# A minibinder for a YbgC/FadM family acyl-CoA thioesterase

The target was a YbgC/FadM family acyl-CoA thioesterase from Pseudomonadota.

Target sequence: MHKNFFHNVKVYYEDTDAGGIVYYANYLKFLERARTEALVTLGFNNKKIKNDFEAQIIVKSCNIEYKISAHLEDELTIRSFVKSITKTSFFMNQFIKRGEDLIVEAKVHLVFVNKEGKPMKIPDTLFQDFKPYFCDTIKL

Starting binder: MGHIRVDIAVYEDDDGDYVARIVMREGKREVIMFVIFERDEFTAENFVERVSKALKEEMEASR

Modelled complex:
């Protein structure tokens, strides 16, 4: 069993095209905000990770399926969970919903990297804080 | 039937730069885009901003 992170987004004019639908690119931003807020829930943030570990979390790969469109002033909920974690990276599944409607489904491979952009070990404190949010068995 | 799918993969090229290869698919239509980051530009912040910009520009051009 795993715990979920939740993040809410309201769609504004700046998020939509001339036809009133959200630009597909902006869903990337919504997904990233949700991941940042997940760190905040754990007592971290990108600044703290940079300062404390001289590191950052980057996207190594991402698969995004755009199921249906979101529109101006829609209220969206992004559900995120950690599918698996390794020594240097973690895999998150993310879902954007409007009520019962699935808008976007994403699978994201995230890697902990040093100042040179090379993979590094996830700090033990951060790894332990993510542990309750794992979906399945941890593979090291 | 025109669900849009986007696959992004990041790799280091032979020059030591980082490249985000973006593949966007809608039905039989496929577009491949590359965003190149010099080593000192490859950050989480720049990744989201520049990849989002490339996708936005492609979506606007295809209308």
């Amino acid at each position: 069993m795993h715990k979920n992170f939740f993040h809410n987004v309201k769609v504004y004019y700046e998020d939509t095209d001339a036809g009133g639908i959200v630009y597909y690119a902006n869903y990337l931003k919504f997904l990233e905000r949700a991941r940042t807020e997940a760190l905040v829930t754990l007592g971290f943030n990108n600044k703290k990770i940079k300062n404390d570990f001289e590191a950052q979390i980057i996207v190594k790969s991402c698969n995004i399926e755009y199921k249906i469109s979101a529109h101006l002033e829609d209220e969206l909920t992004i559900r995120s969970f950690v599918k698996s974690i390794t020594k240097t990276s973690f895999f998150m599944n993310q879902f954007i919903k409007r009520g019962e409607d699935l808008i976007v489904e994403a699978k994201v491979h995230l890697v902990f990297v040093n100042k040179e952009g090379k993979p590094m070990k996830i700090p033990d404190t951060l790894f332990q804080d993510f542990k309750p949010y794992f979906c399945d068995t941890i593979k090291l | 039937m025109g669900h849009i799918r986007v696959d992004i993969a990041v790799y280091e090229d032979d020059d030591g730069d980082y490249v985000a290869r973006i593949v966007m698919r809608e039905g039989k239509r496929e577009v491949i885009m590359f965003v190149i980051f010099e080593r000192d530009e490859f950050t989480a912040e720049n990744f989201v901003e520049r990849v989002s910009k490339a996708l936005k520009e492609e979506m606007e051009a295809s209308r």

All structures and binding outcomes here were predicted by computation rather than measured.

## Candidate 1: V6→Q, A9→Y and F47→R

The starting binder served as the first template. In its first strand, V6 paired backbones with target I64 and rested against target Y66, while A9 grazed target K60 and S61. F47, in the binder's helix, lay against target V59.

The three changes were predicted to weaken affinity greatly and were discarded. The candidate could not be placed on the target with confidence. Replacing two hydrophobic contacts with polar or charged groups was a plausible cause, although no change was tested alone.

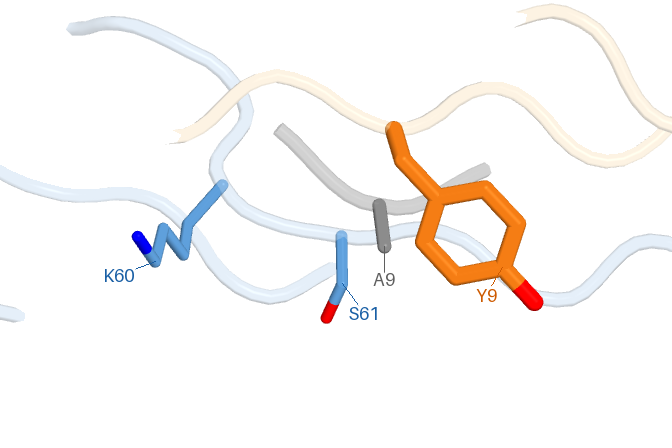
A9→Y laid onto the template's pose, with the old side chain in gray, the new one in orange, and target K60 and S61 in blue. Here and below, any dashes link polar atoms that lie close in one sampled model; a bond that most other predictions lack is treated as absent in the text.

## Candidate 2: S52→G

S52, in the binder's helix, made only glancing contact with target A25, L28 and K29.

The change to glycine largely spared predicted affinity, and the template was retained. G52 still brushed target A25 and L28, suggesting that the serine hydroxyl had contributed little.

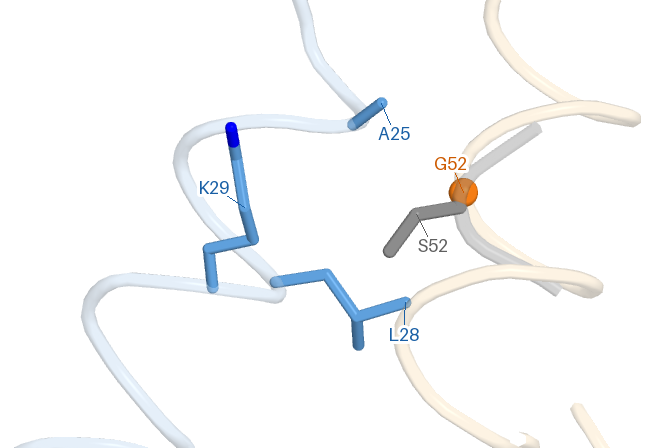
S52→G beside target A25, L28 and K29.

## Candidate 3: A9→E

Binder A9, the strand residue just within reach of target K60 and S61, became glutamate.

In short, the prediction was better binding, and this candidate became the template. E9 touched the same two residues just as lightly, while binder S52 settled against target K29. An acid near target K60 may have offered favorable electrostatics, but no salt bridge appeared.

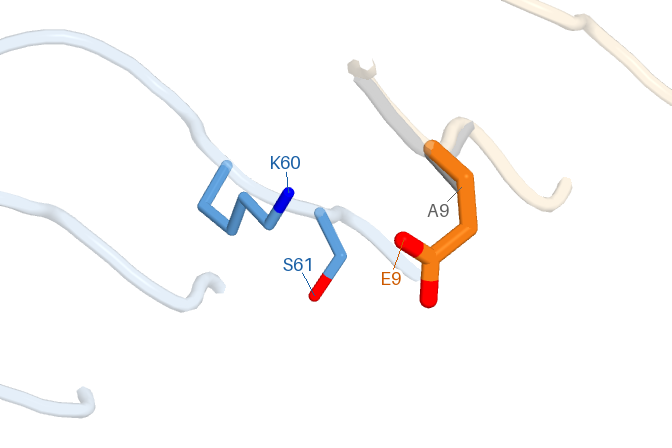
A9→E beside target K60 and S61.

## Candidate 4: M59→Q

Near the end of the binder's helix, M59 rested against target Y23 and Y24.

Following the change to glutamine, the binder was expected to bind more strongly, and Q59 was carried forward. It preserved both tyrosine contacts and added a hydrogen bond to the backbone of target Y24. Glutamine's similar reach, combined with a polar amide tip, probably explained the gain.

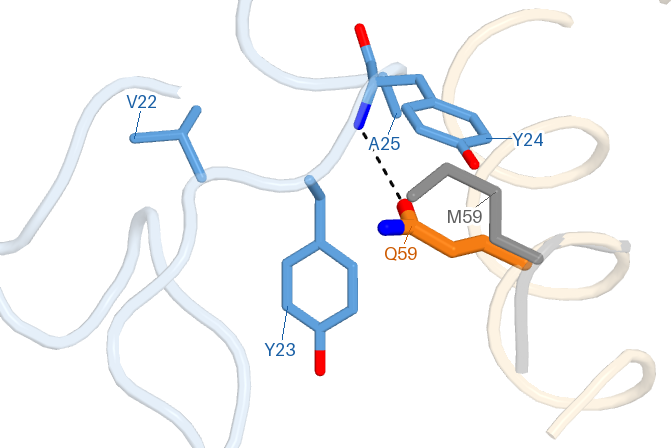
M59→Q with target V22, Y23, Y24 and A25.

## Candidate 5: A44→V

At the start of the binder's helix, A44 formed a hydrogen bond to target Q56 through its backbone.

Computed affinity following A44→V turned out lower, so alanine stayed. The backbone bond survived, binder R5 gained a salt bridge to target E65, and binder S52 met target A25. These contacts did not explain the loss, though a β-branched side chain may have suited the helix poorly.

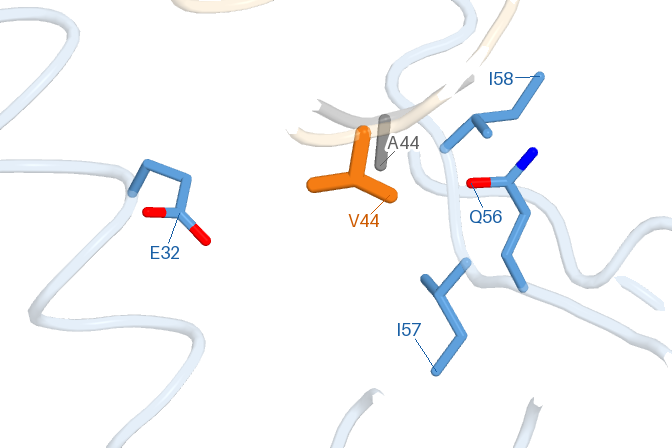
A44→V with target E32, Q56, I57 and I58.

## Candidate 6: I4→K, R5→A, D7→N and F47→K

In the binder's first strand, I4 lay against target Y24 and Y66 and paired backbones with the latter. R5 leaned on target E65, and D7 hydrogen-bonded to target N63. In the helix, F47 covered target V59.

The predicted result was a large loss, and the template stood. No reliable binding arrangement emerged. As in candidate 1, a positive charge had replaced the ring of binder F47, making that change a reasonable but unproven suspect.

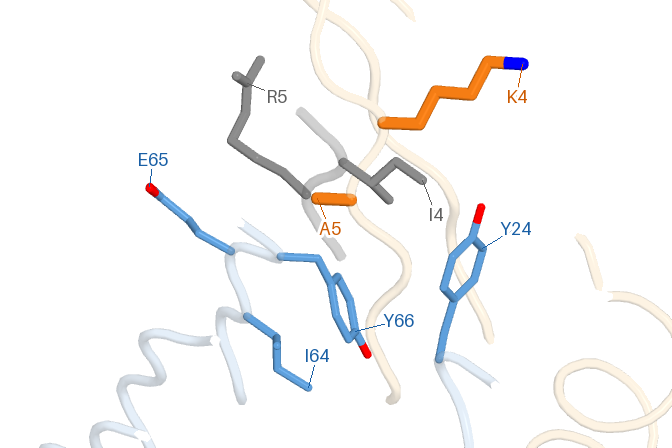
I4→K and R5→A laid onto the template's pose, with target Y24, I64, E65 and Y66.

## Candidate 7: I4→V

Binder I4, which touched target Y24 and Y66, was shortened by one carbon.

This left modelled affinity about as it was, and the template kept isoleucine. V4 maintained both ring contacts and the backbone bond to target Y66, so the extra carbon appeared dispensable.

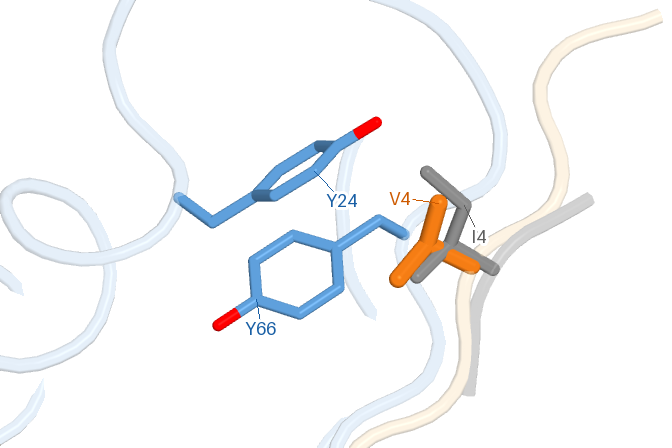
I4→V beside target Y24 and Y66.

## Candidate 8: I4→R

The same isoleucine, against target Y24 and Y66, was next replaced by a long, charged residue.

The change essentially spared predicted affinity and was not adopted. R4 retained the packing and the backbone bond, although binder E12 lost its salt bridge to target K118. Arginine's aliphatic stem probably stood in for isoleucine against the rings.

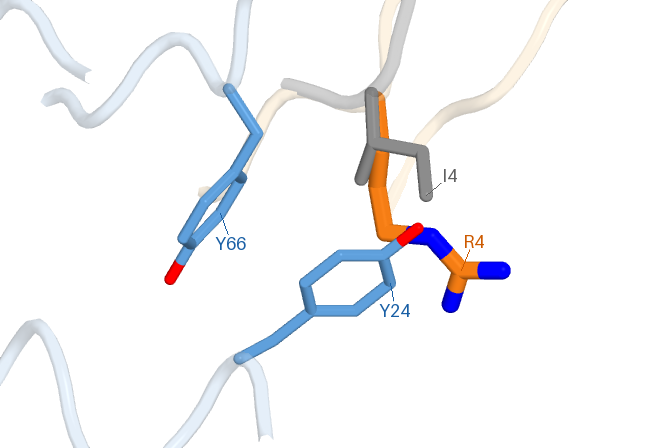
I4→R beside target Y24 and Y66.

## Candidate 9: I4→V, D7→N, A44→Q and S52→G

In the template's strand, I4 contacted target Y24 and Y66, and D7 bonded to target N63. In its helix, the A44 backbone bonded to target Q56, and S52 skimmed target A25, L28 and K29.

The forecast, in brief, was better binding, and all four changes entered the template. V4 and N7 preserved their predecessors' contacts, and G52 remained peripheral. Q44 gave up the bond to target Q56 but hydrogen-bonded to target R35 and the backbone of target I57, while lying along target I57, I58 and V59. Binder V48 gained contact with target L28, and binder L55 lost its packing with target A25.

Glutamine's reach and bonding capacity offered the likeliest explanation, since I4→V and S52→G had each been neutral alone. A44→Q was never isolated, however, so the gain belonged to the set.

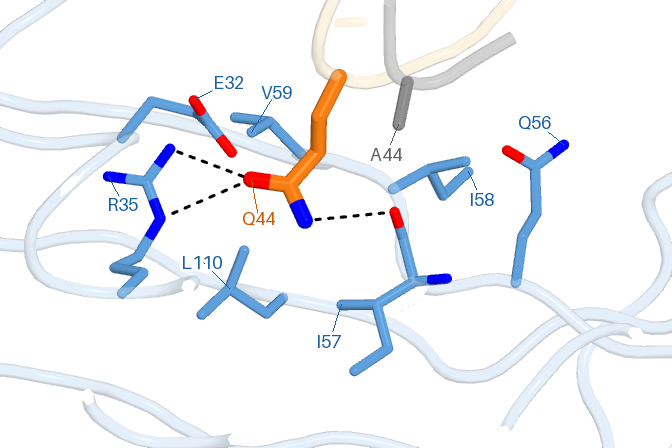
A44→Q among target E32, R35, Q56, I57, I58, V59 and L110.

## Candidate 10: N7→A, F47→L and V51→Y

Binder N7 hydrogen-bonded to target N63, while the helix residues F47 and V51 rested on target V59 and L28, respectively.

Following these changes, the binder was predicted to bind far more weakly, and none was kept. A7 lost the hydrogen bond, L47 shifted to target I58, and Y51 stayed on target L28. Binder I8 traded target C62 for L28, and binder Q44 lost its bond to target I57 and its contact with target I58. The bulky tyrosine may have disturbed the packing, compounding the missing strand bond.

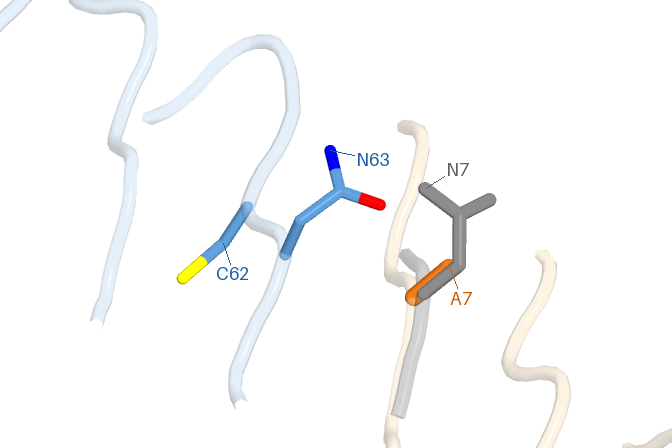
N7→A beside target C62 and N63.

## Candidate 11: D15→S

D15 lay in a binder loop and had no lasting contact with the target.

Predicted affinity after the change turned out roughly the same, and aspartate remained. S15 likewise found no partner, so the charge there seemed unimportant to recognition.

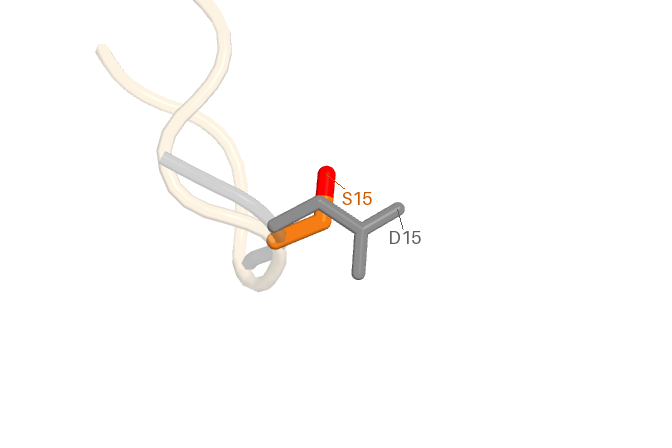
D15→S, with no target residue near enough to be drawn.

## Candidate 12: E12→L, F47→L and E60→D

In this template, the strand residue E12 only grazed target K118. In the helix, F47 lay on target V59, and E60 both touched and hydrogen-bonded to target Y23.

The computed verdict was no appreciable change, and the template stood. L12 brushed target G117, L47 held target V59, and D60 touched target Y23 without the hydrogen bond. Binder Y18 gained contact with target I58. Leucine thus seemed an adequate hydrophobe at position 47, and unlikely by itself to explain candidate 10.

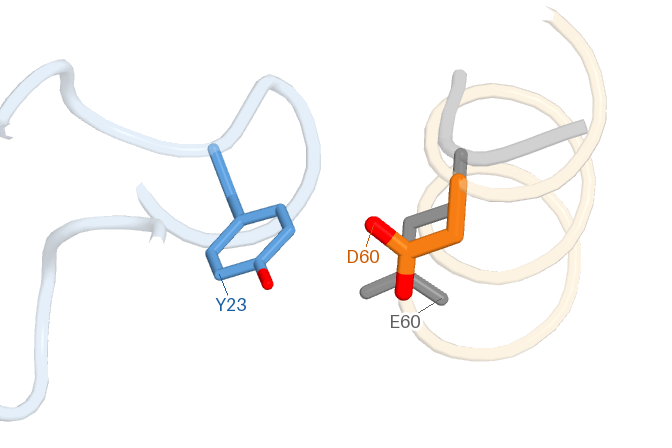
E60→D beside target Y23.

## Candidate 13: V4→L, R5→P and E60→S

Binder V4 contacted target Y24 and Y66, its neighbor R5 leaned on target E65, and binder E60 bonded to target Y23.

Together the changes weakened predicted affinity and were dropped. L4 preserved valine's contacts, but P5 scarcely reached target I64 and E65, and S60 had no steady partner. Proline lacks a backbone NH and fits strands poorly, so it may have strained the pairing. Losing the contact with target Y23 could also have mattered.

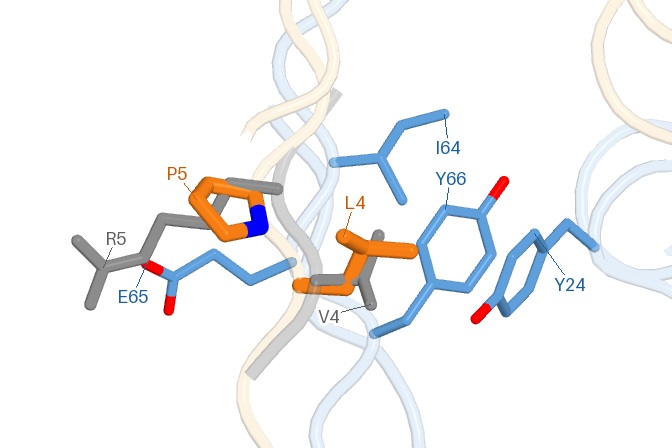
V4→L and R5→P with target Y24, I64, E65 and Y66.

## Candidate 14: E45→R

E45, in the binder's helix, made no persistent contact with the target.

The charge reversal left expected affinity about intact and was not taken up at this step. R45 also lacked a partner. Binder Q44 exchanged its packing on target I57 and I58 for target E32, and binder F42 lost its backbone bond to target Q56, apparently at little net cost.

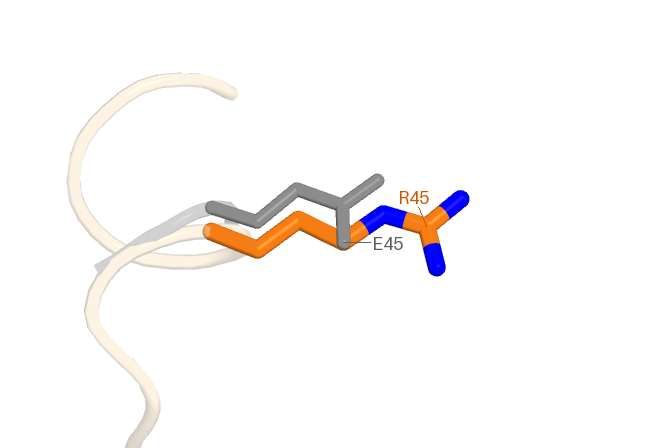
E45→R, with no target residue near enough to be drawn.

## Candidate 15: H3→I, R39→Q and E45→R

The binder's loop residue H3 hydrogen-bonded to target E65 and lay against target K67. R39, in another loop, bonded to the backbone of target E116 but sat near the like charge of target K118. Binder E45 had no steady partner.

In short, binding was predicted to improve, and all three changes joined the template. I3 only skimmed target E65, Y66 and K67, and neither Q39 nor R45 held a lasting contact. The shifts at binder Q44 and F42 seen in candidate 14 recurred. Relief of repulsion from target K118 was a plausible reason, since E45→R alone had been neutral, but the loop changes were not separated.

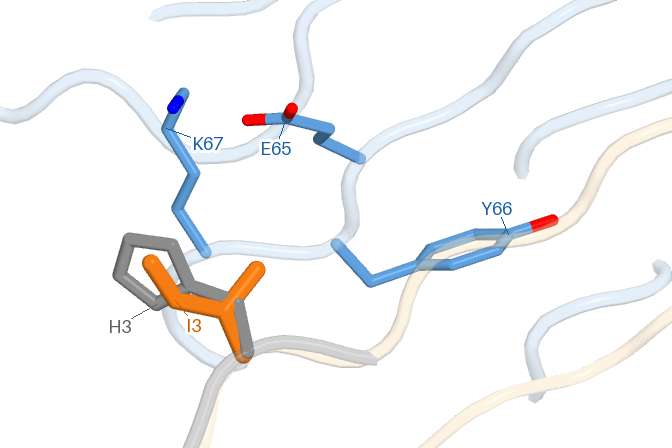
H3→I beside target E65, Y66 and K67.

## Candidate 16: D13→E, F34→L and A54→V

These binder residues lay in the first strand, the third strand and the helix, respectively, and none engaged the target steadily.

Following the changes, the binder was modelled to bind about as strongly as before, and the template was retained. The replacements also stayed clear of the target, which probably explained the tolerance.

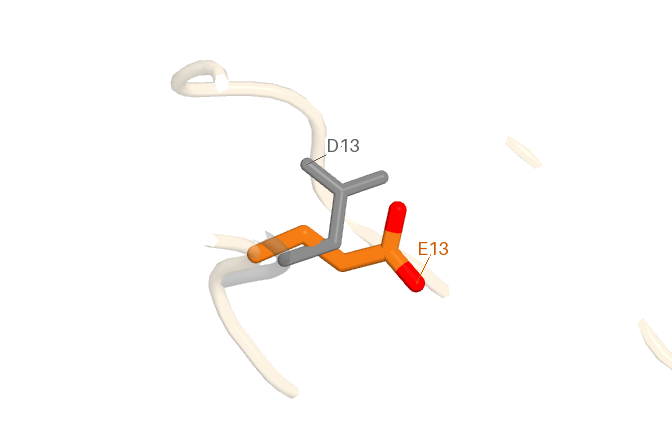
D13→E, with no target residue near enough to be drawn.

## Candidate 17: D13→E, D14→E, V48→A and E49→R

V48, in the binder's helix, nestled against target L28, K29 and E32. Binder D13, D14 and E49 had no regular target contacts.

Predicted affinity turned out lower, and the changes were discarded. A48 barely reached target L28, binder Q44 lost contact with target V59, and the other new residues remained unengaged. Lost hydrophobic packing at position 48 was the likeliest cause, though it was not tested separately.

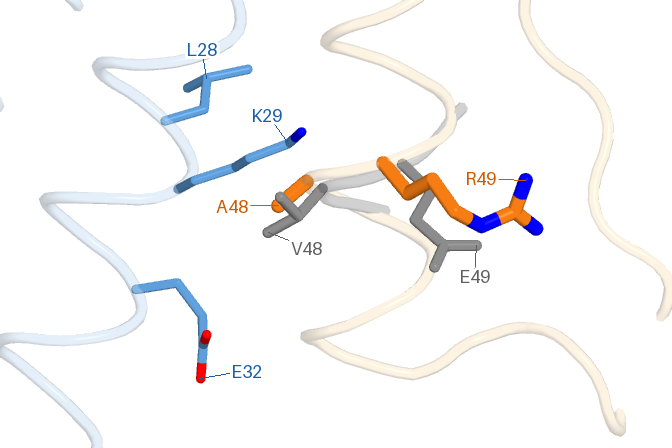
V48→A and E49→R with target L28, K29 and E32.

## The final design

Candidate 15 was the best overall, with a confidently modelled interface and far better predicted binding than the start. It carried H3→I, I4→V, D7→N, A9→E, R39→Q, A44→Q, E45→R, S52→G and M59→Q.

Final binder: MGIVRVNIEVYEDDDGDYVARIVMREGKREVIMFVIFEQDEFTQRNFVERVGKALKEEQEASR

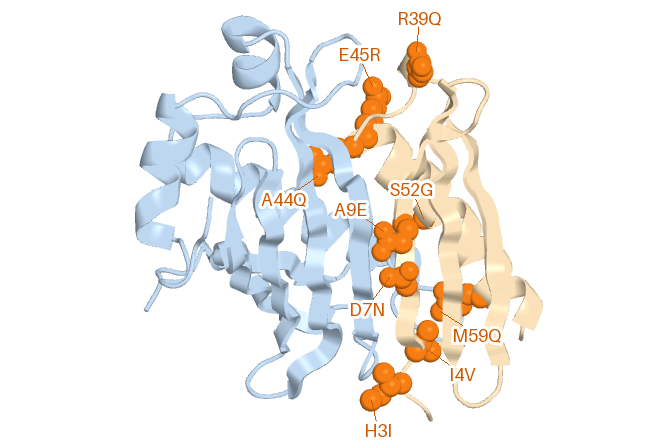
The final complex, with the target in pale blue, the binder in pale orange, and side chains that differ from the start as orange spheres.

## What the target asked of a binder

The predictions favored a strand whose residues 4, 6, 8 and 10 paired backbones with target Y66, I64, C62 and K60. Binder position 4 accepted isoleucine, valine or arginine, while the better designs kept hydrophobes at 6, 8 and 10 and a hydrogen-bonding partner for target N63 at 7. Glutamate at 9 helped on its own.

Along the binder's helix, the predictions favored hydrophobes at 47, 48, 51 and 55, facing the patch around target V59, L28 and Y24. Glutamines at either end combined packing with bonds to the target's backbone: Q59 helped alone, and Q44 belonged to an improving set. So did a neutral residue at loop position 39, which removed a positive charge near target K118.

Valine at binder position 44 was disfavored on its own. Other features to avoid, inferred only from combined changes, were a positive charge at 47, a polar residue at 6, proline at 5, alanine at 7 or 48, and a bulky ring at 51.